# Mutating a minibinder against a DUF3127 protein

A tryptophan on a β-strand marked the binding site of the target, a DUF3127 domain-containing protein from the Bacteroidota/Chlorobiota group. The starting design was a helical minibinder of 89 residues. All structures and binding effects here were computed, not measured, and may be mistaken.

Target sequence: MSFEIKGKVLKILDEQTGASKNGEWKRKDFVIETAEAYPKKICFSLWNDKIKQLETEAVEIGDEVRVMFNVASREYNGKWYNDITAYQIDNITRKEQEKGGIISPQPENEIINFDILASEEQDDDLPF

Starting binder: SAEEERELRLPEREGMLGQMFMALDEEERNSPEKLRRFLRNFEDDAEDVLRELEEVRNPEFKRQIREELREIREQIERALREAERRAAQ

This is the structural model for those sequences.
């Protein structure tokens, strides 16, 4: 039972670690905001080797991502807790930036890619 | 109190074990070797939880933790049987 959802990354929280008989476990949470008429915030947990996807997908705050996750619930003392566990992240923003850069080769050769000034123009020319 | 701290900490530790299983991707769930390794690691960590649980006096709390661990184990074992069956085809 697998789900996926798209949203904009709002926060990437600090990694938590602990010890077990089998070594060290690691957990890193991140929060997205959905692109609905009434946006919702969802906090996902990444565990162990899945955390490296934040680096391999170059996830940054503000990026739009697709998160694949599972949900399960547990009950203690009459209260229910929901676990939302991510196992894959695809960075849509990075993919679009790479596509955009590939599409405009000629202007870069003659003028447009200067530099220039370029720093502020580069920021403005990455329209998300 | 120490008992109140255990009743807060033990459910969190048990929940982490379940979340680690939910974090397996498709390749891992289809690998008997990786699932066997995961099951061994789960059994070791669950044993630690159960050892601490022996000091808890609340019998309903103890039953709940034991039941959750058993359910996680059954899910892992089912995934392993499925992966072994696919590998035999």
């Amino acid at each position: 039972m697998s789900f996926e959802i798209k949203g904009k990354v709002l926060k990437i929280l600090d990694e938590q670690t602990g010890a077990s008989k089998n070594g060290e476990w690691k957990r890193k949470d991140f929060v997205i905001e959905t692109a609905e008429a009434y946006p919702k915030k969802i906090c996902f947990s990444l565990w162990n080797d899945k955390i490296k996807q934040l680096e391999t997908e170059a996830v940054e705050i503000g990026d739009e991502v697709r998160v694949m996750f599972n949900v399960a619930s547990r009950e203690y003392n009459g209260k229910w807790y929901n676990d939302i566990t991510a196992y894959q992240i695809d960075n849509i923003t990075r993919k679009e930036q790479e596509k955009g850069g590939i599409i405009s080769p000629q202007p870069e050769n003659e003028i447009i890619n200067f530099d220039i000034l370029a720093s502020e123009e580069q920021d403005d020319d990455l329209p998300f | 109190s120490a008992e109140e701290e255990r009743e807060l900490r033990l459910p969190e530790r048990e929940g982490m074990l379940g979340q680690m299983f939910m974090a397996l991707d498709e390749e891992e769930r289809n690998s008997p070797e990786k699932l066997r390794r995961f099951l061994r690691n789960f059994e070791d960590d669950a044993e630690d939880v159960l050892r601490e649980l022996e000091e808890v006096r609340n019998p309903e709390f103890k039953r709940q933790i034991r039941e959750e661990l058993r359910e996680i184990r059954e899910q892992i074992e089912r995934a392993l049987r499925e992966a072994e069956r696919r590998a035999a085809q």

The binder's first helix laid M16 and M20 against target W25 and W47, while its Q19 hydrogen-bonded to target W47 and D83. Each candidate was made from the best design so far, the incumbent.

## E14D/M16L/A23G

Relative to the starting design, E14D/M16L/A23G was predicted to bind far worse. Binder E14 had hydrogen-bonded to target Y76, M16 had covered both tryptophans, and A23 had rested on W47. Reshaping these side chains may have loosened the fit, but no reliable pose emerged to show how.

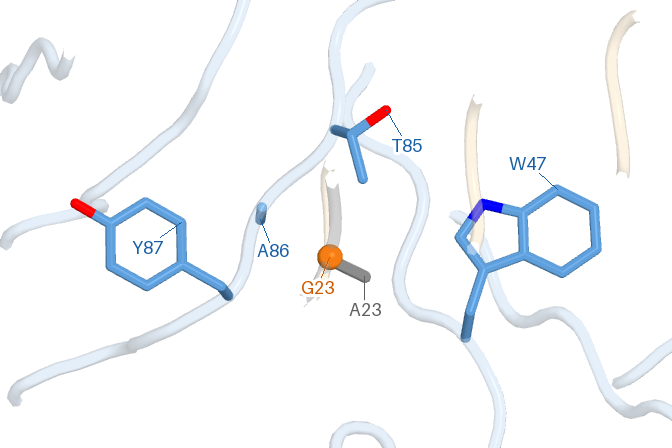
A23G laid onto the earlier pose near target W47 and Y87, with the old side chain gray, the new orange and target residues blue. Dashes in these pictures mark polar contacts in a single prediction; the discussion ignores those that don't recur across predictions.

## E28R/D48Y

E28R/D48Y was evaluated for binding, and the prediction was strongly unfavorable. Binder E28 and D48 had formed salt bridges with target K50 and K21, respectively. The candidate could not be placed with confidence, but removing acids that faced lysines was a plausible cause.

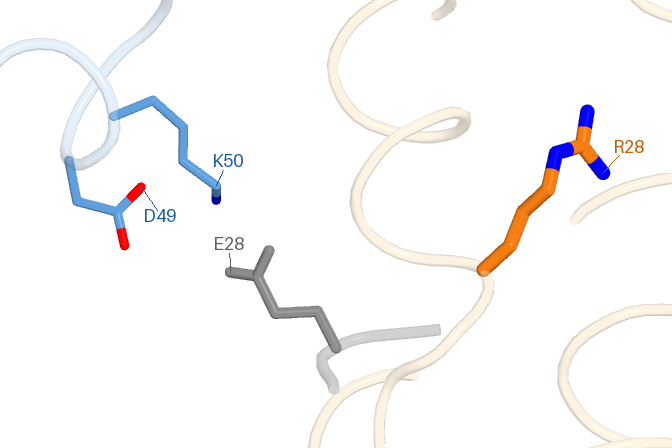
E28R laid onto the earlier pose beside target D49 and K50.

## M22L/L24Y

The computed outcome of M22L/L24Y was a loss of binding. Binder M22 had lain against target N70, A72 and T85, whereas L24 only grazed Y87. Branched leucine may have fitted less well than flexible methionine, although the pose was uncertain and the tyrosine could also have contributed.

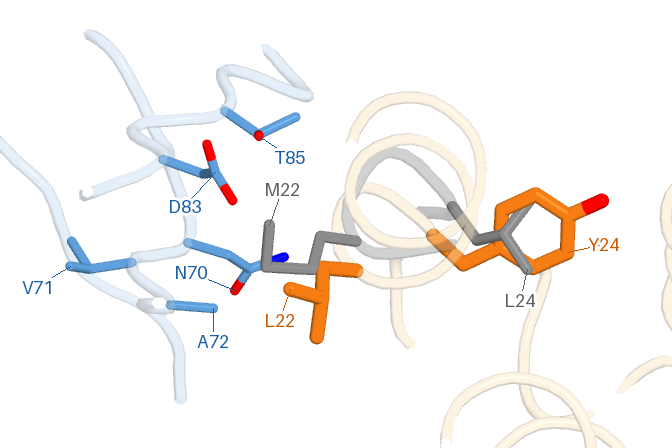
M22L/L24Y with target N70, A72 and T85.

## P11W/I65L

Once P11W/I65L was introduced, the predicted interaction strengthened greatly, and this candidate became the incumbent. Binder W11 kept proline's backbone hydrogen bond to target R74, added one to the E75 backbone, and extended the packing from Y76 to R74, E75 and Y81. An indole offers both a broad face and a hydrogen-bond donor, which probably suited this patch.

Binder E7 and L8 also settled against target Y76, while E14 traded its bond to Y76 for a salt bridge with R74. L65 lost isoleucine's contact with Y76, but neither mutation was tested alone.

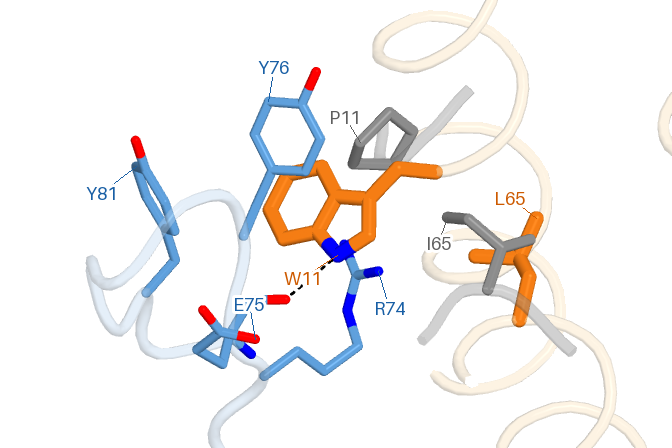
P11W/I65L with target R74, E75, Y76 and Y81.

## M20H/L24I

Compared with the incumbent, M20H/L24I was expected to bind far worse. Binder H20 kept target W25 but left W47 for S20 and N22, and I24 made no lasting contact. The binder shifted, breaking hydrogen bonds from Q19 to target W47 and from M22 to N70. Polar histidine may have been a poor match for the tryptophan pair.

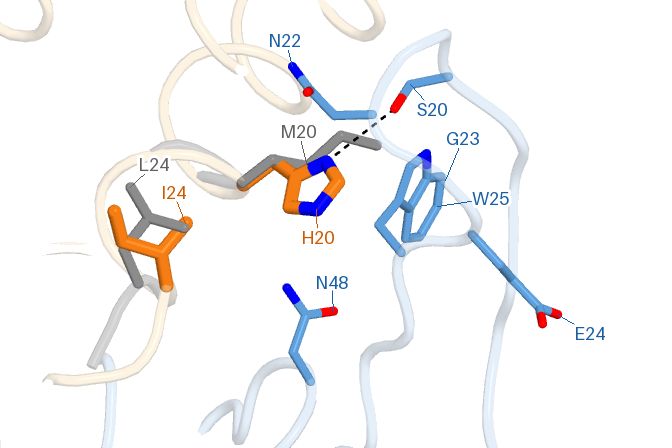
M20H/L24I near target S20, N22 and W25, with the old binder laid onto the new pose.

## Q19V/D25M

The prediction for Q19V/D25M was strongly unfavorable. Valine could not supply the side-chain hydrogen bonds of binder Q19 to target W47 and D83, and methionine removed a negative charge beside target K50. Without a dependable pose, both explanations remained inferences.

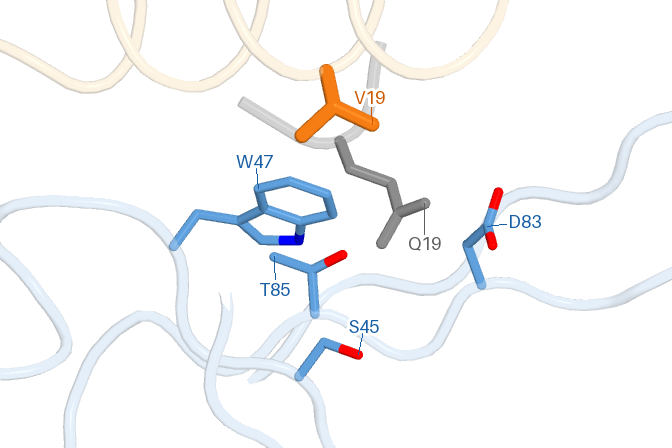
Q19V with target W47, D83 and T85.

## E7Y/L8M/A23W

E7Y/L8M/A23W brought a large loss of predicted binding. Binder E7 and L8 had touched target Y76, and A23 had sat against W47. A tryptophan may have been too bulky for the alanine's space, though the new arrangement was unresolved.

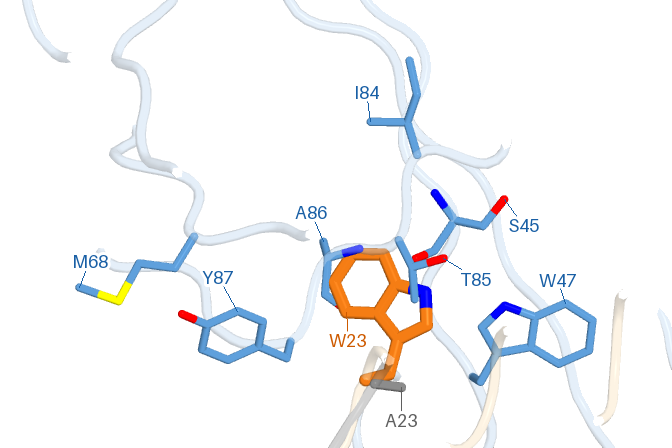
A23W laid onto the earlier pose among target W47, T85 and Y87.

## Q19R/D48Y/R51L

With Q19R/D48Y/R51L in place, the modelled interaction weakened. Binder R19 gained a salt bridge to target D83, but lost the hydrogen bond to W47 and approached positively charged R74. Y48 still touched target K21 without forming a salt bridge. These costs apparently outweighed any relief from removing binder R51's charge near that lysine.

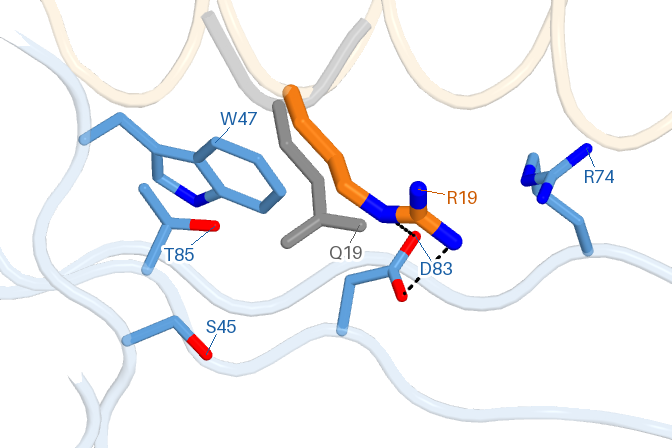
Q19R with target W47, R74 and D83.

## E7R/M16R/A23S

E7R/M16R/A23S was predicted to bind better than the incumbent, and replaced it. Binder R16 retained contact with target W25 and W47, where its positive charge could interact favorably with the rings. S23 stayed against W47 and made a backbone hydrogen bond to target K50. R7 largely withdrew from target Y76, while binder L8 gained a backbone hydrogen bond there. The benefit could not be assigned to one mutation.

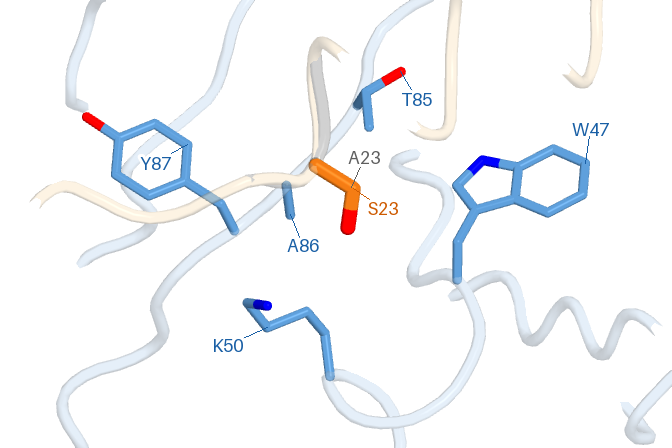
A23S with target W47, K50 and Y87.

## R16V/M22K/R29Y

When R16V/M22K/R29Y was evaluated, the computed effect was unfavorable. Binder V16 still met the tryptophans, and Y29 lost only glancing contacts. K22, however, gave up methionine's hold on target N70 and T85 and merely brushed A72. The binder moved and Q19 lost hydrogen bonds to target W47 and D83, suggesting that M22 had helped seat the helix.

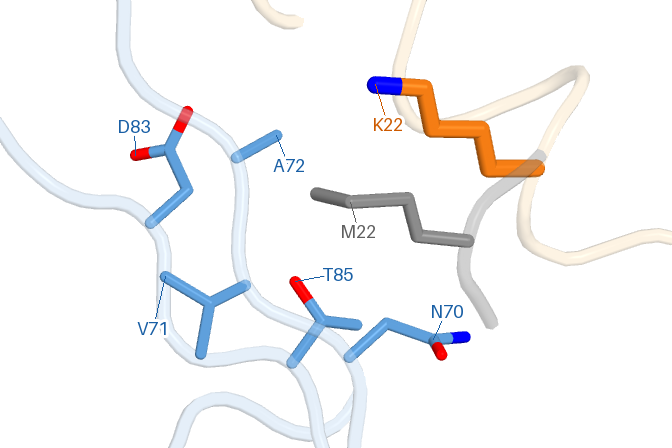
M22K with target N70, A72 and T85.

## L8Y/R29W/D44E

The outcome of L8Y/R29W/D44E was a predicted loss of binding. Binder Y8 preserved leucine's contacts with target Y76, W29 found no steady partner, and E44 skimmed K21 and N22. Binder D45 even gained a hydrogen bond to N22, so the contacts did not explain the result.

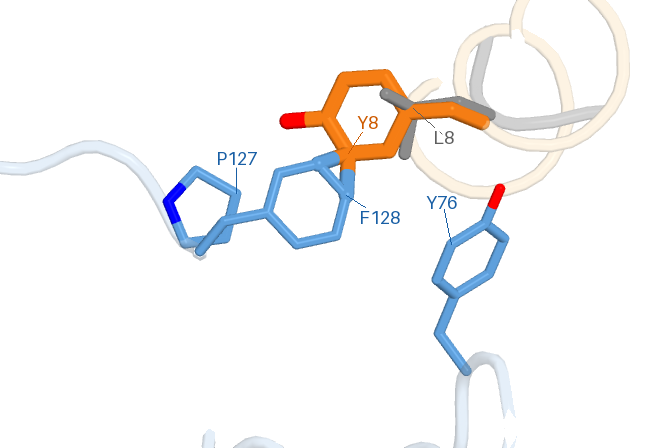
L8Y with target Y76, P127 and F128.

## R16K/M22Q/D25E

Once R16K/M22Q/D25E was introduced, the modelled interaction weakened sharply. Binder K16 and E25 kept their predecessors' partners, but Q22 lost target A72, and the unchanged Q19 lost its hydrogen bonds to W47 and D83. Seemingly mild mutations may thus have disturbed a neighbor's geometry.

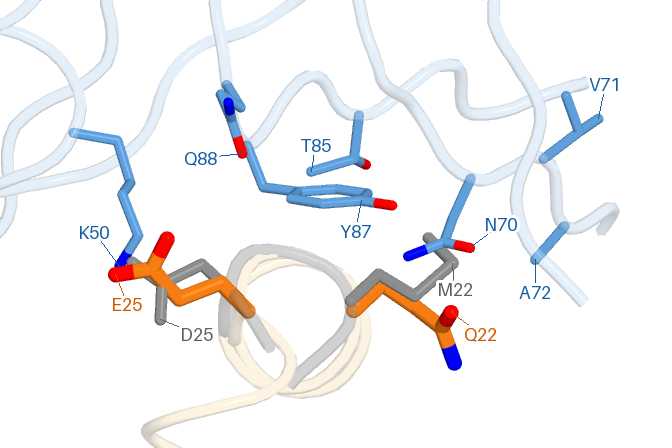
M22Q/D25E with target K50, N70, A72 and T85.

## R7A/L8A/D25L

Relative to the incumbent, R7A/L8A/D25L was predicted to bind far worse. Binder R7 had scarcely reached target Y76, but L8 had packed against it, and D25 had adjoined K50. No trustworthy pose resulted, perhaps because the candidate shed both packing surface and a complementary charge.

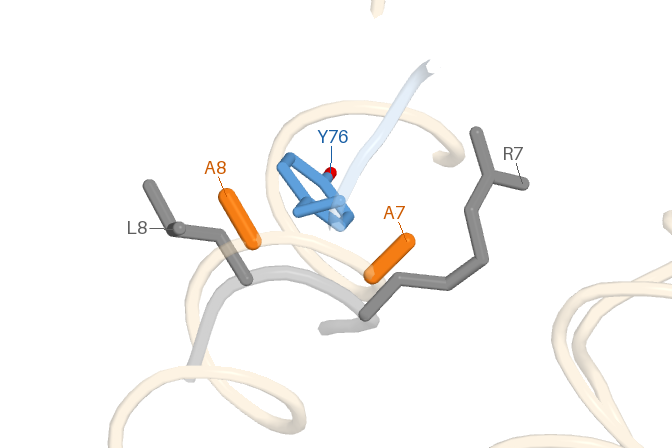
R7A/L8A beside target Y76.

## R7F/R16M/E28Y

For R7F/R16M/E28Y, the predicted effect was strongly unfavorable. Binder F7 reached target Y76 and Y81, and M16 kept both tryptophans, but Y28 forfeited the salt bridge to K50. As the pose changed, binder L8 left Y76 and W11 lost its bond to the E75 backbone. The new contacts apparently could not repay those displaced.

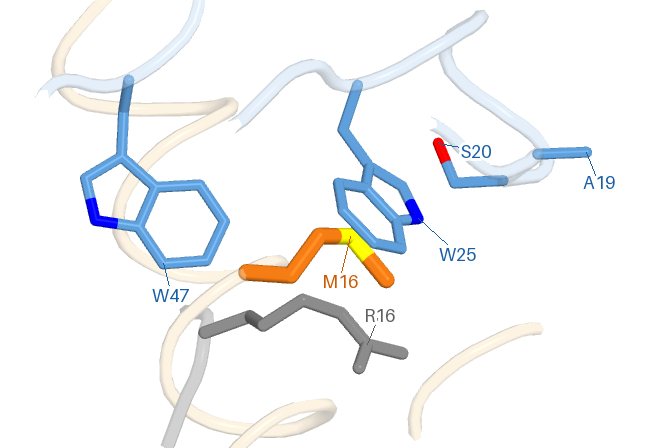
R16M with target S20, W25 and W47.

## R13Q/E14R/E26P

The computed outcome of R13Q/E14R/E26P was a gain in binding, making it the incumbent. Binder P26 packed against target Y87, where glutamate had made no steady contact. D25 also reached Y87, and M22 added target V71. Proline's rigidity may have helped arrange this region.

Binder position 13 remained out of contact, while R14 replaced a salt bridge to target R74 with a like-charge pairing. An improved candidate could therefore carry an apparently unhelpful mutation.

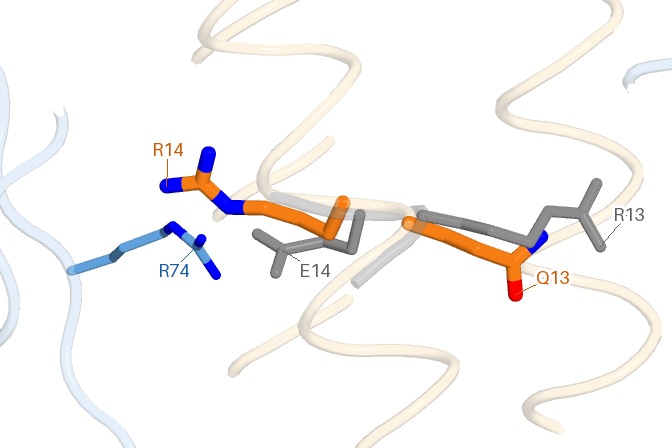
R13Q/E14R with target R74.

## W11F/R16M/M20L

With W11F/R16M/M20L introduced, the predicted interaction stayed about the same, and the incumbent was retained. Binder F11 covered the same target residues as tryptophan, without the hydrogen bond to E75. M16 touched both target tryptophans, L20 kept only W47, and S23 regained a backbone bond to K50. Aromatic and nonpolar replacements seemed adequate in this combination.

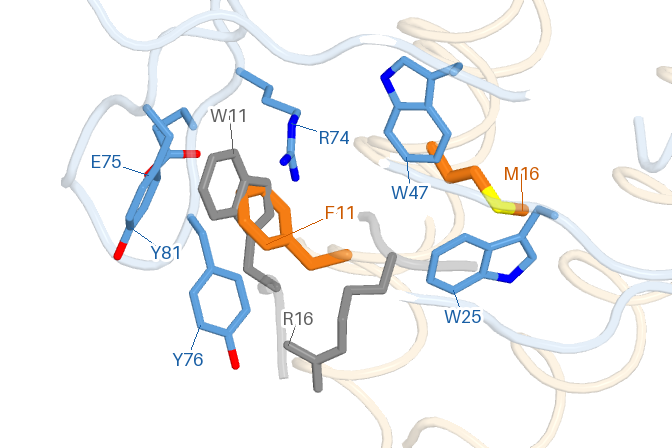
W11F/R16M with target W25, W47, Y76 and Y81.

## R14N/N30P/N41L

Against the incumbent, R14N/N30P/N41L was expected to bind far worse. Binder N14 removed the positive charge beside target R74, and P30 made no stable contact. L41 reached target L126 and F128 but lost the backbone hydrogen bond to N22. An accompanying shift probably mattered, since binder Q19 lost bonds to target D83 and T85, and M20 left W25.

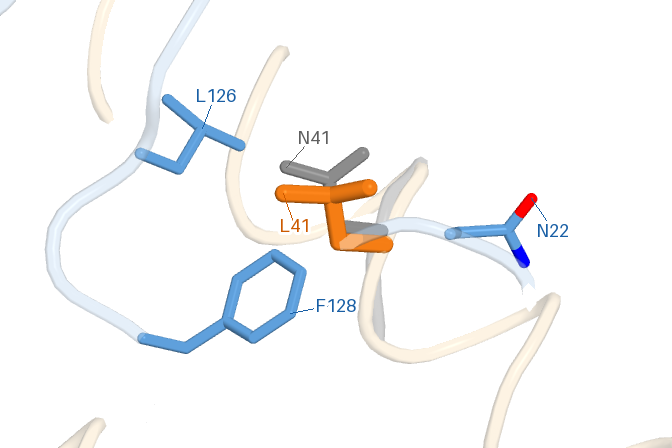
N41L near target N22, L126 and F128, with the old binder laid onto the new pose.

## S23E/R29Y

S23E/R29Y was evaluated, and the prediction was strongly unfavorable. Binder S23 had lightly touched target W47, K50, T85, A86 and Y87, while R29 had only grazed N70. Glutamate may have crowded the serine's site, although no convincing pose was available to confirm this.

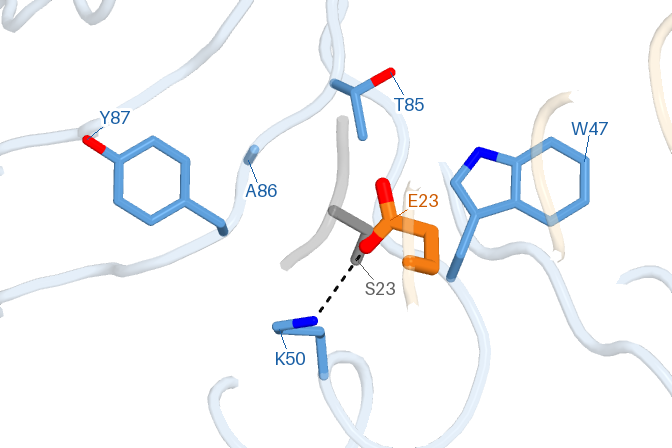
S23E among target W47, K50 and Y87.

## The resulting design

The best design combined P11W/I65L, E7R/M16R/A23S and R13Q/E14R/E26P. Its interface was modelled with confidence, and it was predicted to bind far better than the start.

Final binder: SAEEERRLRLWEQRGRLGQMFMSLDPEERNSPEKLRRFLRNFEDDAEDVLRELEEVRNPEFKRQLREELREIREQIERALREAERRAAQ

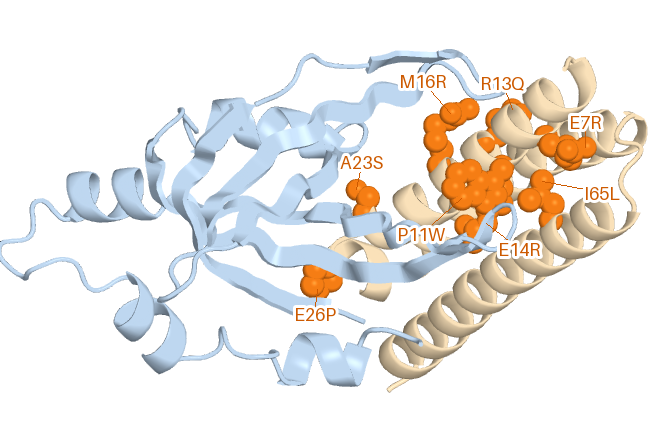
The final complex, with the target pale blue, the binder pale orange and side chains that differ from the start as orange spheres.

The predictions favored an interface carried by the binder's first helix. They supported an aromatic residue at position 11 against target R74, E75, Y76 and Y81, with leucine at 8 beside Y76. The target tryptophans accepted arginine or methionine at 16 and methionine or leucine at 20. Glutamine at 19 supplied hydrogen bonds to target W47, D83 and T85, methionine at 22 spanned N70 to A72, and small alanine or serine suited 23.

Beyond that helix, the favored design placed proline at 26 against target Y87, asparagine at 41 against N22, and acids at 25 and 28 near K50 and at 48 near K21. Because mutations came in groups, these individual preferences remained inferences. The predictions argued against bulk at binder position 23, histidine at 20, replacing Q19 or M22, removing the acids that faced target lysines, and gaining new contacts at the cost of the first helix's seating.